# A minibinder for a Clostridium SWIM-type domain-containing protein

## The starting interface

The target was a SWIM-type domain-containing protein from Clostridium, possibly just one domain of it, and the binder was a helical protein of 93 residues.

Target sequence: MKYDDFPYYLKYNNEEIQCHVFRWDNTLRAKCKYKNTLVECTCSYRKYLKDMSIIETMIKRHLKTIDEKGEEFYQHYKLKELMEILKS

Starting binder: MDLAADFEKIRRLIREGFTEENIEEILRILERELIELRKLKDPRISFEVEEMREKLRLLERALRKGESPFKKALYLAKAAAAFKYIYEYLENQ

Co-folded model of the target and the binder:
């Protein structure tokens, strides 16, 4: 079994964002609260081992979407993504 | 316990749409499966089982408090996704 969890801190727009990263097999899942939104995103653990910056890049893309498009838009986008996963 | 059959039913209900009836049926399936999955006490899936439990709890609260249809759909989708990851993991062992 390959399971890890660890805190992860990143700087974004002069704010420190505390995240928690969970590993399950080849999946890394990052969870962080930004404003009133829970950000949840995933990447490949194998890709992370090759380039550890992919976690920061991934999380910042989600935070930027919230800033540029708003929390409501982000949540709708997330639901759409999940629906496509569940329907496939 | 037939995880694949239960997920197939969930997928069918999702494709029909998030009516109140369909949300309640998916919730019943996921709660039944959660009980069985917790009985396994399997550390390999425990993270996703806990995610499933957390989101189902939020969904039940949202139903009881009459929270928005969007929040109900989001919590349901997150719980169903956790279940999908679990069943795919167990089926591939």
């Amino acid at each position: 079994m390959k399971y890890d969890d660890f805190p992860y801190y990143l700087k974004y727009n002069n704010e420190e964002i505390q995240c928690h990263v969970f590993r399950w097999d080849n999946t890394l899942r990052a969870k962080c609260k930004y404003k009133n939104t829970l950000v949840e995103c995933t990447c490949s653990y194998r890709k992370y081992l090759k380039d550890m910056s992919i976690i920061e890049t991934m999380i910042k893309r989600h935070l930027k979407t919230i800033d540029e498009k708003g929390e409501e838009f982000y949540q709708h986008y997330k639901l759409k993504e999940l629906m496509e996963i569940l329907k496939s | 316990m037939d995880l694949a059959a239960d997920f197939e039913k969930i997928r069918r209900l999702i494709r029909e749409g998030f009516t109140e009836e369909n949300i309640e049926e998916i919730l019943r399936i996921l709660e039944r499966e959660l009980i069985e999955l917790r009985k396994l006490k399997d550390p390999r899936i425990s993270f996703e089982v806990e995610e499933m439990r957390e989101k189902l709890r939020l969904l039940e609260r949202a139903l009881r408090k009459g929270e928005s249809p969007f929040k109900k759909a989001l919590y349901l989708a997150k719980a169903a996704a956790a279940f999908k990851y679990i069943y795919e993991y167990l089926e591939n062992q």

All structures and effects described here came from computer prediction, and none was confirmed by experiment.

Binder helices 1 and 4 lay against the target's helical face. F7, I14 and F18 covered target M83 and L86, while F70, A73, L74, A77 and A80 followed target L79, L82 and L86. Helix 3 met the target's strands, where binder F47 touched target Y3, F22 and R29 beside a cluster of charged side chains.

Each step mutated the working design, meaning the best binder so far, and was compared with it. Mutations always refer to the binder.

## Helices 3 and 4 across the two faces

In step 1, A81Y+Y85L increased predicted affinity. Binder A81 had hardly reached target L82 and L86, whereas tyrosine rested on target L82 and I85. At binder position 85, leucine settled against target W24, which the old tyrosine had only grazed. Better nonpolar packing probably helped, though neither mutation was tested alone. Both entered the working design.

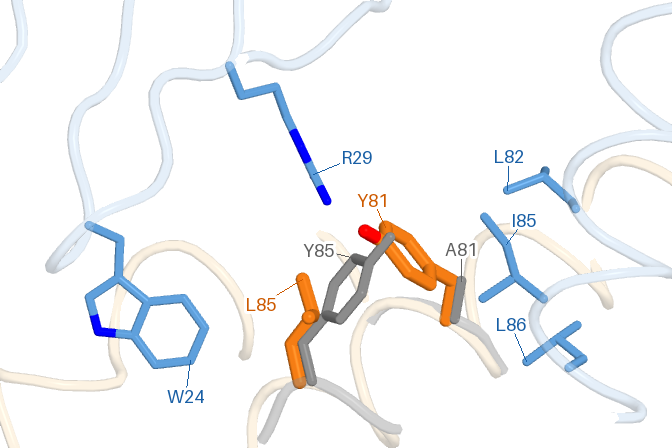
A81Y+Y85L near target W24, R29, L82, I85 and L86, with old side chains gray, new ones orange and target residues blue. Dashes in these pictures mark polar contacts in a single prediction; only those that persist from model to model count as bonds in the text.

Predicted affinity decreased in step 2 with E51Q+Y89L. Binder E51 had formed salt bridges with target R29 and K31 while lying near the like-charged target E40; glutamine offered only a hydrogen bond to K31. Leucine at 89 kept target M1 but traded W24 for D25, a poorer partner for a nonpolar group. The pair was dropped.

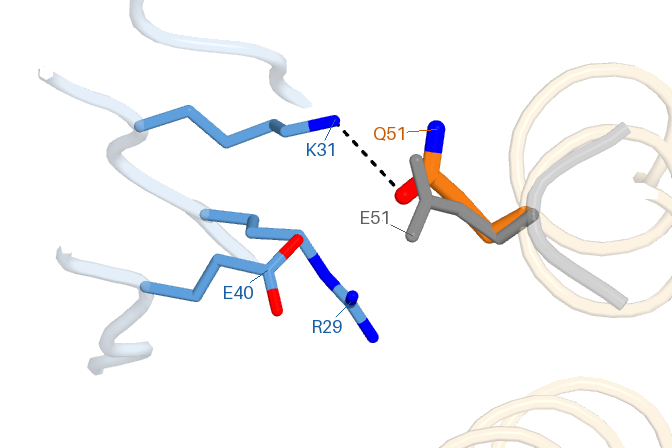
E51Q with target R29, K31 and E40.

F47K+A77N, in step 3, also lowered predicted affinity and was discarded. Lysine still touched target F22 but lost the phenylalanine's contact with target R29. Asparagine extended binder position 77 from target L82 to L79 and L86 as well, but a polar amide among leucines may have been costly to bury.

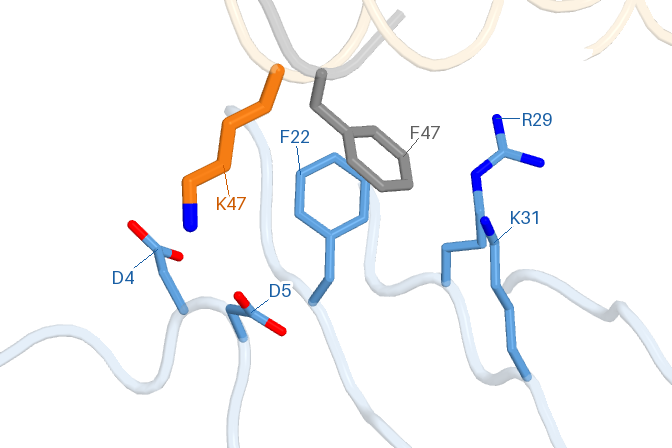
F47K with target D4, D5, F22, R29 and K31.

Step 4, R15H+Y81H, left predicted affinity about the same and was not kept. Histidine at 15 preserved the arginine's packing and hydrogen bond to the backbone of target K87. Histidine at 81 held target L82 but not I85, suggesting that a smaller ring could serve there.

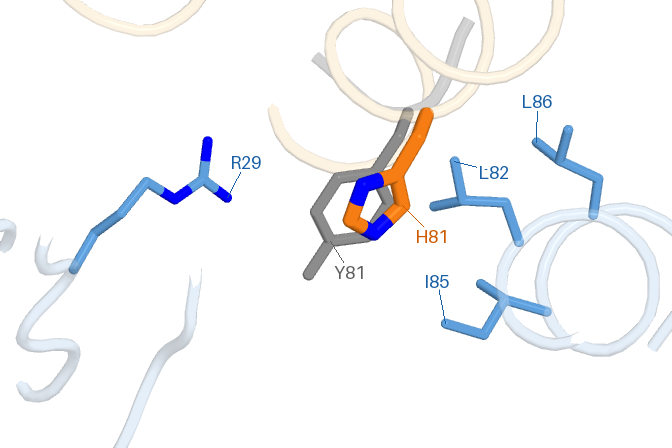
Y81H with target R29, L82, I85 and L86.

## The binder's loop and the charges over the strands

Step 5 introduced R44Y+A80Y, and predicted affinity fell sharply, ruling the pair out. Binder R44 had touched target M1 and made a backbone hydrogen bond to W24; tyrosine lay against target K2 and Y3 instead. Y80 still met target L86, but binder F7 and R11 lost target L86 and K87, as if the larger side chain had propped helix 1 away.

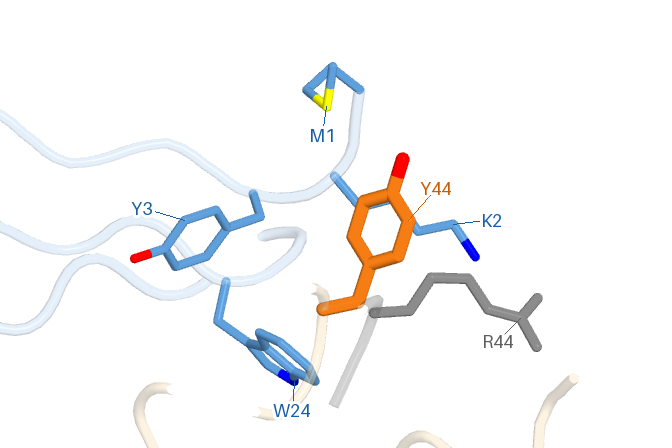
R44Y with target M1, K2, Y3 and W24.

R38E+E48D+F70M made no appreciable difference to predicted affinity in step 6, so the working design stood. Binder position 38 had no steady contact in either form. The shorter D48 gave up target W24 and a salt bridge to R29, while binder E54 picked up target K31. Methionine, flexible and nonpolar, covered target Q75, H76 and L79 as F70 had.

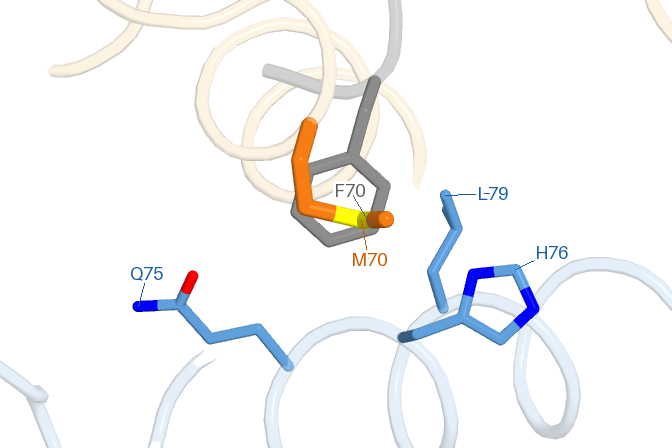
F70M with target Q75, H76 and L79.

With K39A+K55Q+K78N in step 7, predicted affinity increased greatly. Both binder K55 and binder K78 had formed salt bridges with target E40, but K55 also sat near the positive target K31. Their neutral replacements only brushed target L38, with N78 also skimming the target's K78 and L82. Position 39 stayed clear of the interface.

Binder P43 gained a backbone hydrogen bond to target Y3, and binder F47 reached target H20. Removing positive charge near target lysines may have allowed a better fit despite the lost salt bridges. All three mutations were carried forward.

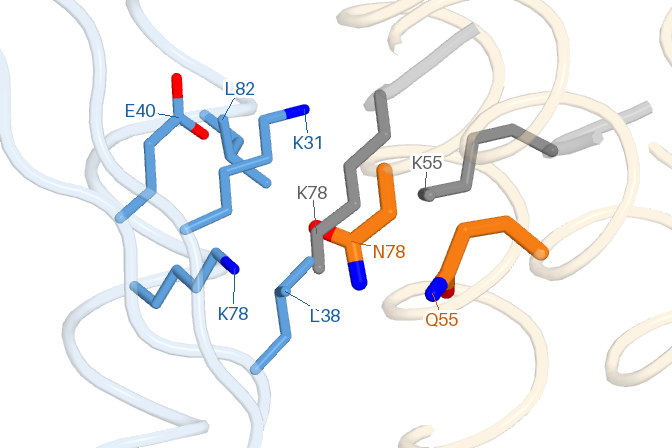
K78N and K55Q with target K31, L38, E40, K78 and L82.

Step 8 tried R44F+Y89I, which decreased predicted affinity and was set aside. Phenylalanine kept target Y3 and added M1, but the backbone hydrogen bond to target W24 disappeared, as it had with tyrosine. Isoleucine at 89 retained target W24 without spanning to M1 as the longer tyrosine did.

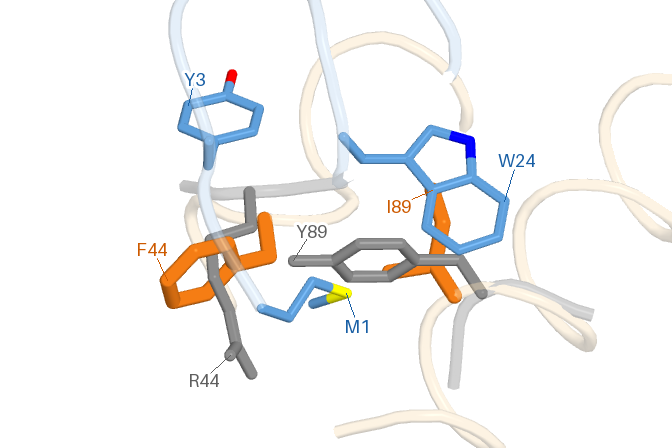
R44F+Y89I with target M1, Y3 and W24.

## Packing around target L79, F22 and L86

A large drop in predicted affinity followed A73Y+L74A+Y89V in step 9, and none was retained. Binder A73 and L74 had both packed against target L79, and L74 also against Q75; their replacements scarcely met L79. Valine at 89 lost target M1. Packing thus thinned on both faces, a plausible cause of the drop.

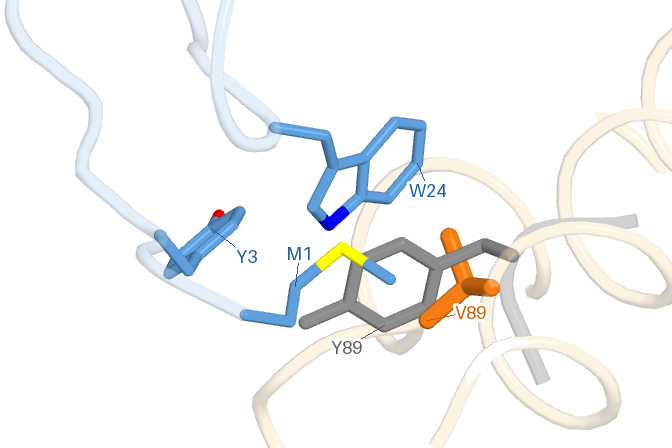
Y89V with target M1, Y3 and W24.

In step 10, predicted affinity was essentially unchanged by F47L+Q93H, which was not adopted. Leucine kept target H20 and F22 and exchanged K31 for D5, suggesting that this site did not require an aromatic ring. Histidine at the binder's end touched target M1, as glutamine had.

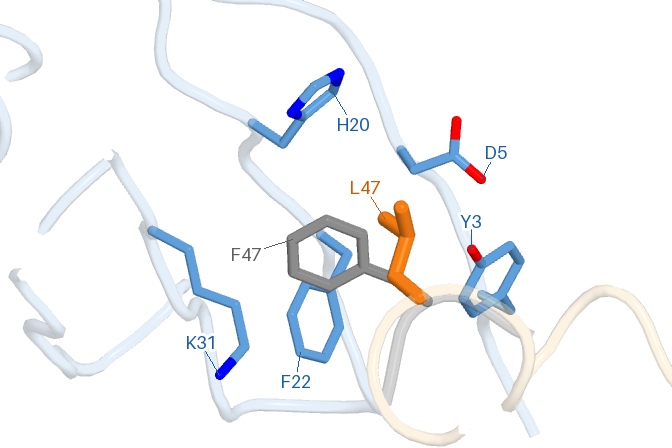
F47L with target Y3, D5, H20, F22 and K31.

Step 11, E48D+A80L, decreased predicted affinity steeply and was rejected. Aspartate kept the salt bridge to target K31 and added R29, but lost the glutamate's packing on target F22 and W24. L80 stayed on target L86 while binder F7, R11 and I14 each lost a contact. E48D had been tolerated in step 6, albeit in an earlier design, so crowding at 80 seemed the likelier cause.

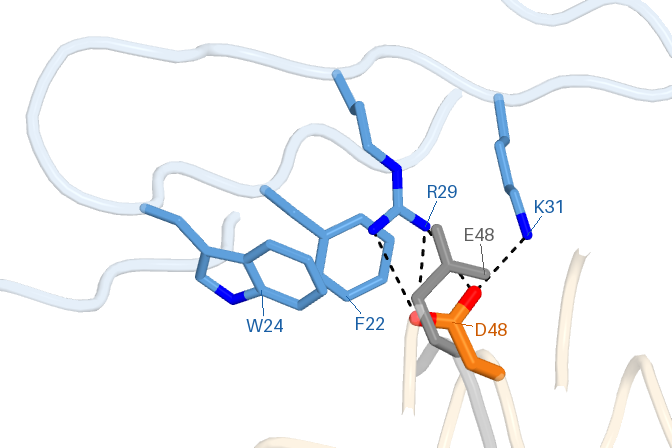
E48D with target F22, W24, R29 and K31.

I14M+F47Q+L85Y brought another large decrease in predicted affinity in step 12 and went no further. Methionine held target L86 and K87 but missed M83. Glutamine at 47 kept only target F22, losing H20 and K31, and restoring tyrosine at 85 forfeited target W24. Each change gave up packing, so the loss could not be assigned to one.

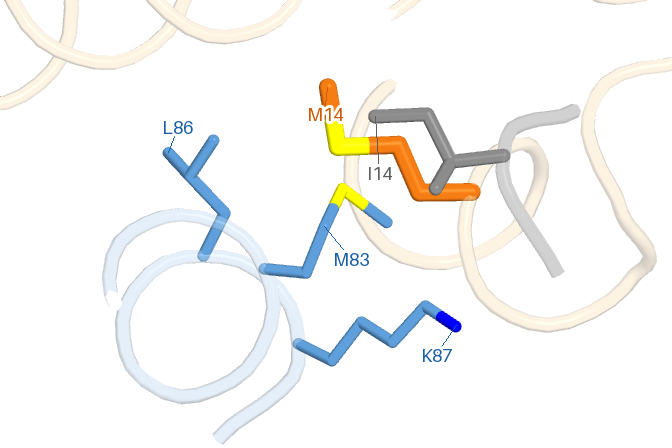
I14M with target M83, L86 and K87.

## Helices 1 and 4 on the target's helical face

Predicted affinity dropped far below that of the working design with F7L+F70Y in step 13, and the pair was abandoned. Leucine no longer held target L86, apparently lacking the reach of F7. Tyrosine at 70 kept target H76 and L79 but lost Q75; its hydroxyl may have fitted poorly where nonpolar phenylalanine and methionine had served.

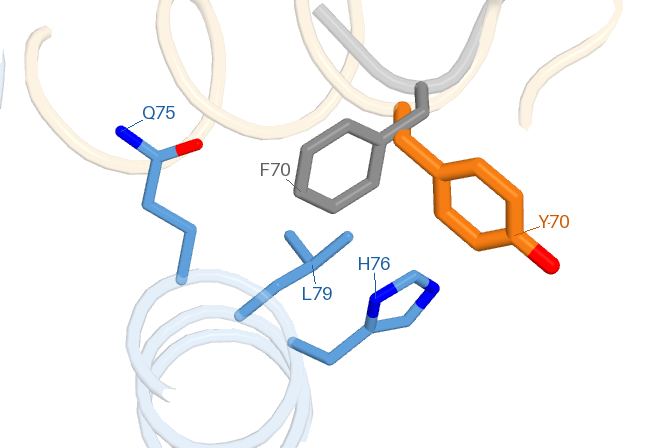
F70Y with target Q75, H76 and L79.

Step 14 combined R11S+P43Y+L74V, and predicted affinity decreased markedly. Serine replaced the arginine's packing on target K87 and S88 with hydrogen bonding to the backbone of target L86 and K87. Tyrosine at 43 lost the proline's backbone hydrogen bond to target Y3. Valine at 74, like alanine before it, seemed too short, losing target Q75 and hardly reaching L79. The working design stayed as it was.

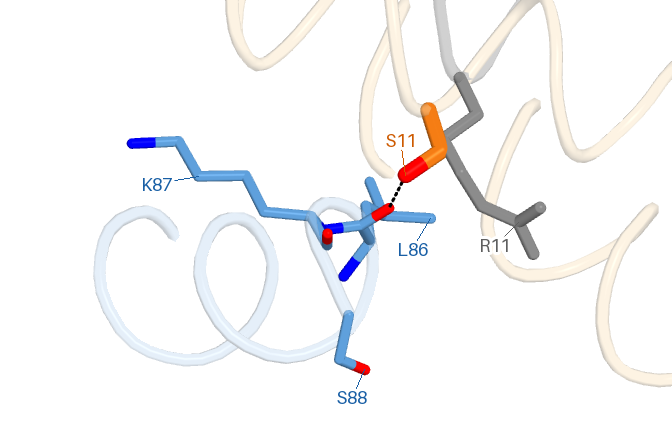
R11S with target L86, K87 and S88.

For A80W+Y81R in step 15, the decrease in predicted affinity was again large, and both were discarded. Binder Y81 had hydrogen-bonded to target R29 and packed on L82 and I85; arginine lost those interactions and put a positive charge against R29. W80 remained on target L86, but the binder shifted and helix 1 lost contacts with target M83, L86 and K87. Both bulk and repulsion may have contributed.

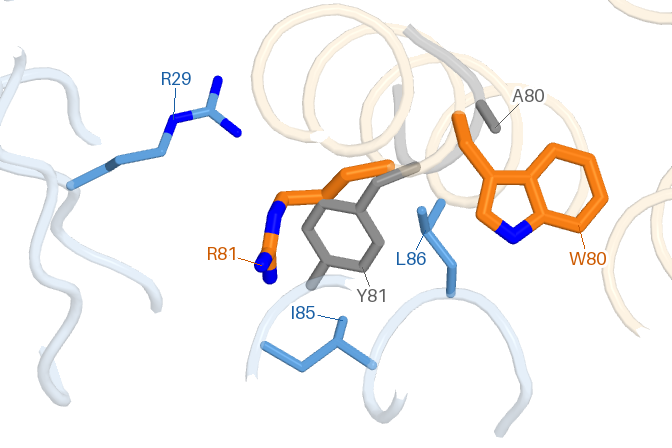
Y81R and A80W with target R29, I85 and L86, the old binder laid onto the new pose.

A80E+K84A lowered predicted affinity in step 16 and was not kept. Glutamate put a charge against target L86, and alanine at 84 lost the lysine's packing on target I85. Binder F7 and R11 again lost target L86 and K87, as with every larger residue tried at 80.

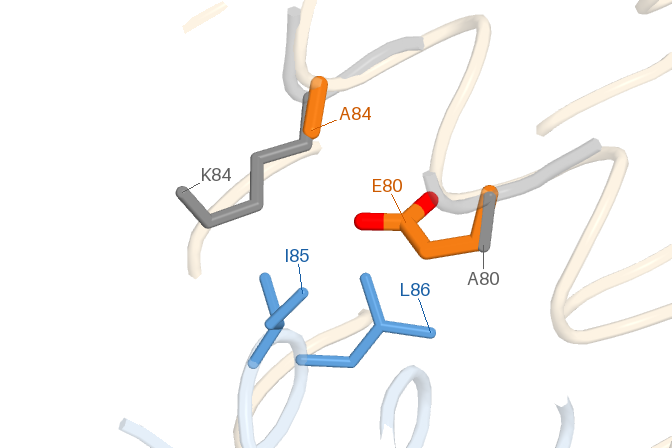
A80E+K84A with target I85 and L86.

In step 17, F18Y+F47Y held predicted affinity roughly level, leaving the working design in place. Y18 covered target M83 as phenylalanine had, and Y47 kept target H20 and F22, though not K31. Both sites appeared to have room for a hydroxyl.

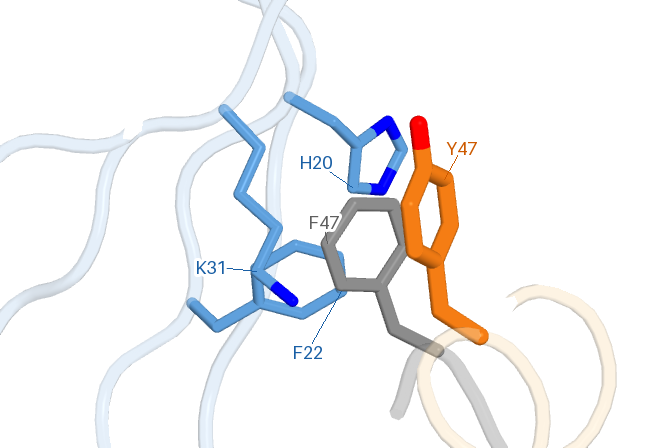
F47Y with target H20, F22 and K31.

Predicted affinity increased with L74Y+E91A in step 18, and both were kept. Tyrosine retained target Q75 and moved from L79 to the target's K78, whose long side chain can lie against a ring. Binder K71 also gained a hydrogen bond to target Q75. Position 91 made no steady contact before or after, so Y74 was the likelier contributor, though it was not isolated.

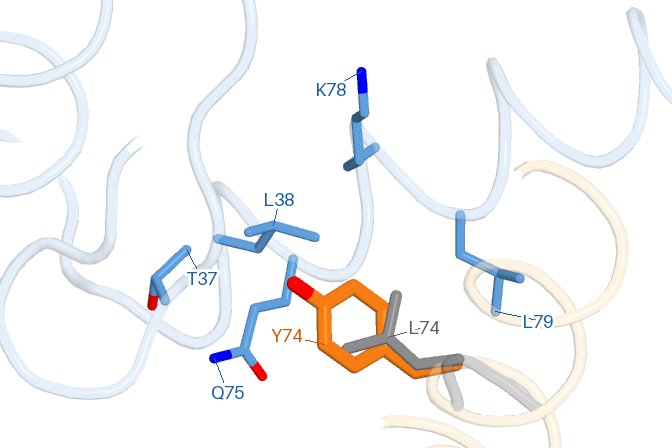
L74Y with target T37, L38, Q75, K78 and L79.

## The final interface

The best design carried K39A+K55Q+L74Y+K78N+A81Y+Y85L+E91A. Its predicted affinity was far above that of the start, and its interface was modelled with confidence.

Final binder: MDLAADFEKIRRLIREGFTEENIEEILRILERELIELRALKDPRISFEVEEMREQLRLLERALRKGESPFKKAYYLANAAYAFKLIYEYLANQ

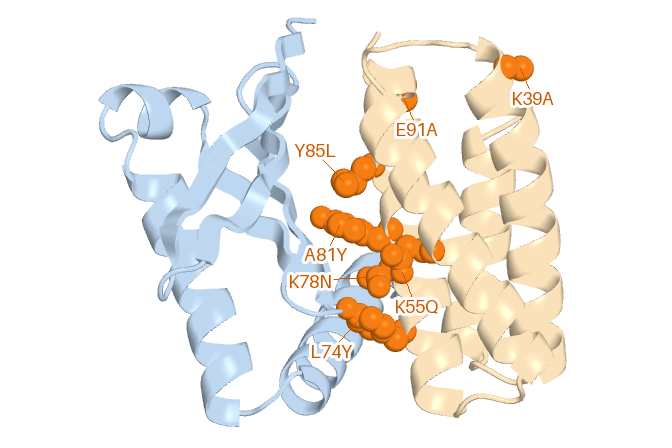
The final complex, with the target pale blue, the binder pale orange and side chains that differ from the start as orange spheres.

## What the target wanted

Most mutations were tested in groups, so these preferences remain inferences. On the target's helical face, the predictions favored close packing along L79, L82, M83, I85 and L86. The binder supplied it with F7 and I14, an aromatic residue at 18, phenylalanine or methionine at 70, and a ring at 81. Binder R11 and R15 lay against target K87. Alanine was favored at 73, 77 and especially 80, while position 74 suited a large residue reaching target Q75 and K78.

On the strands, the predictions favored phenylalanine, leucine or tyrosine at binder position 47 against target H20 and F22, with binder L85 and Y89 on target W24. Binder P43 and R44 provided backbone hydrogen bonds to target Y3 and W24. Neutral amides at binder 55 and 78 were preferred to lysines, even at the cost of salt bridges.

The changes to avoid, on these predictions, were enlarging binder position 80, shortening 7, 74 or 89, placing lysine or glutamine at 47, and adding positive charge beside target R29 and K31.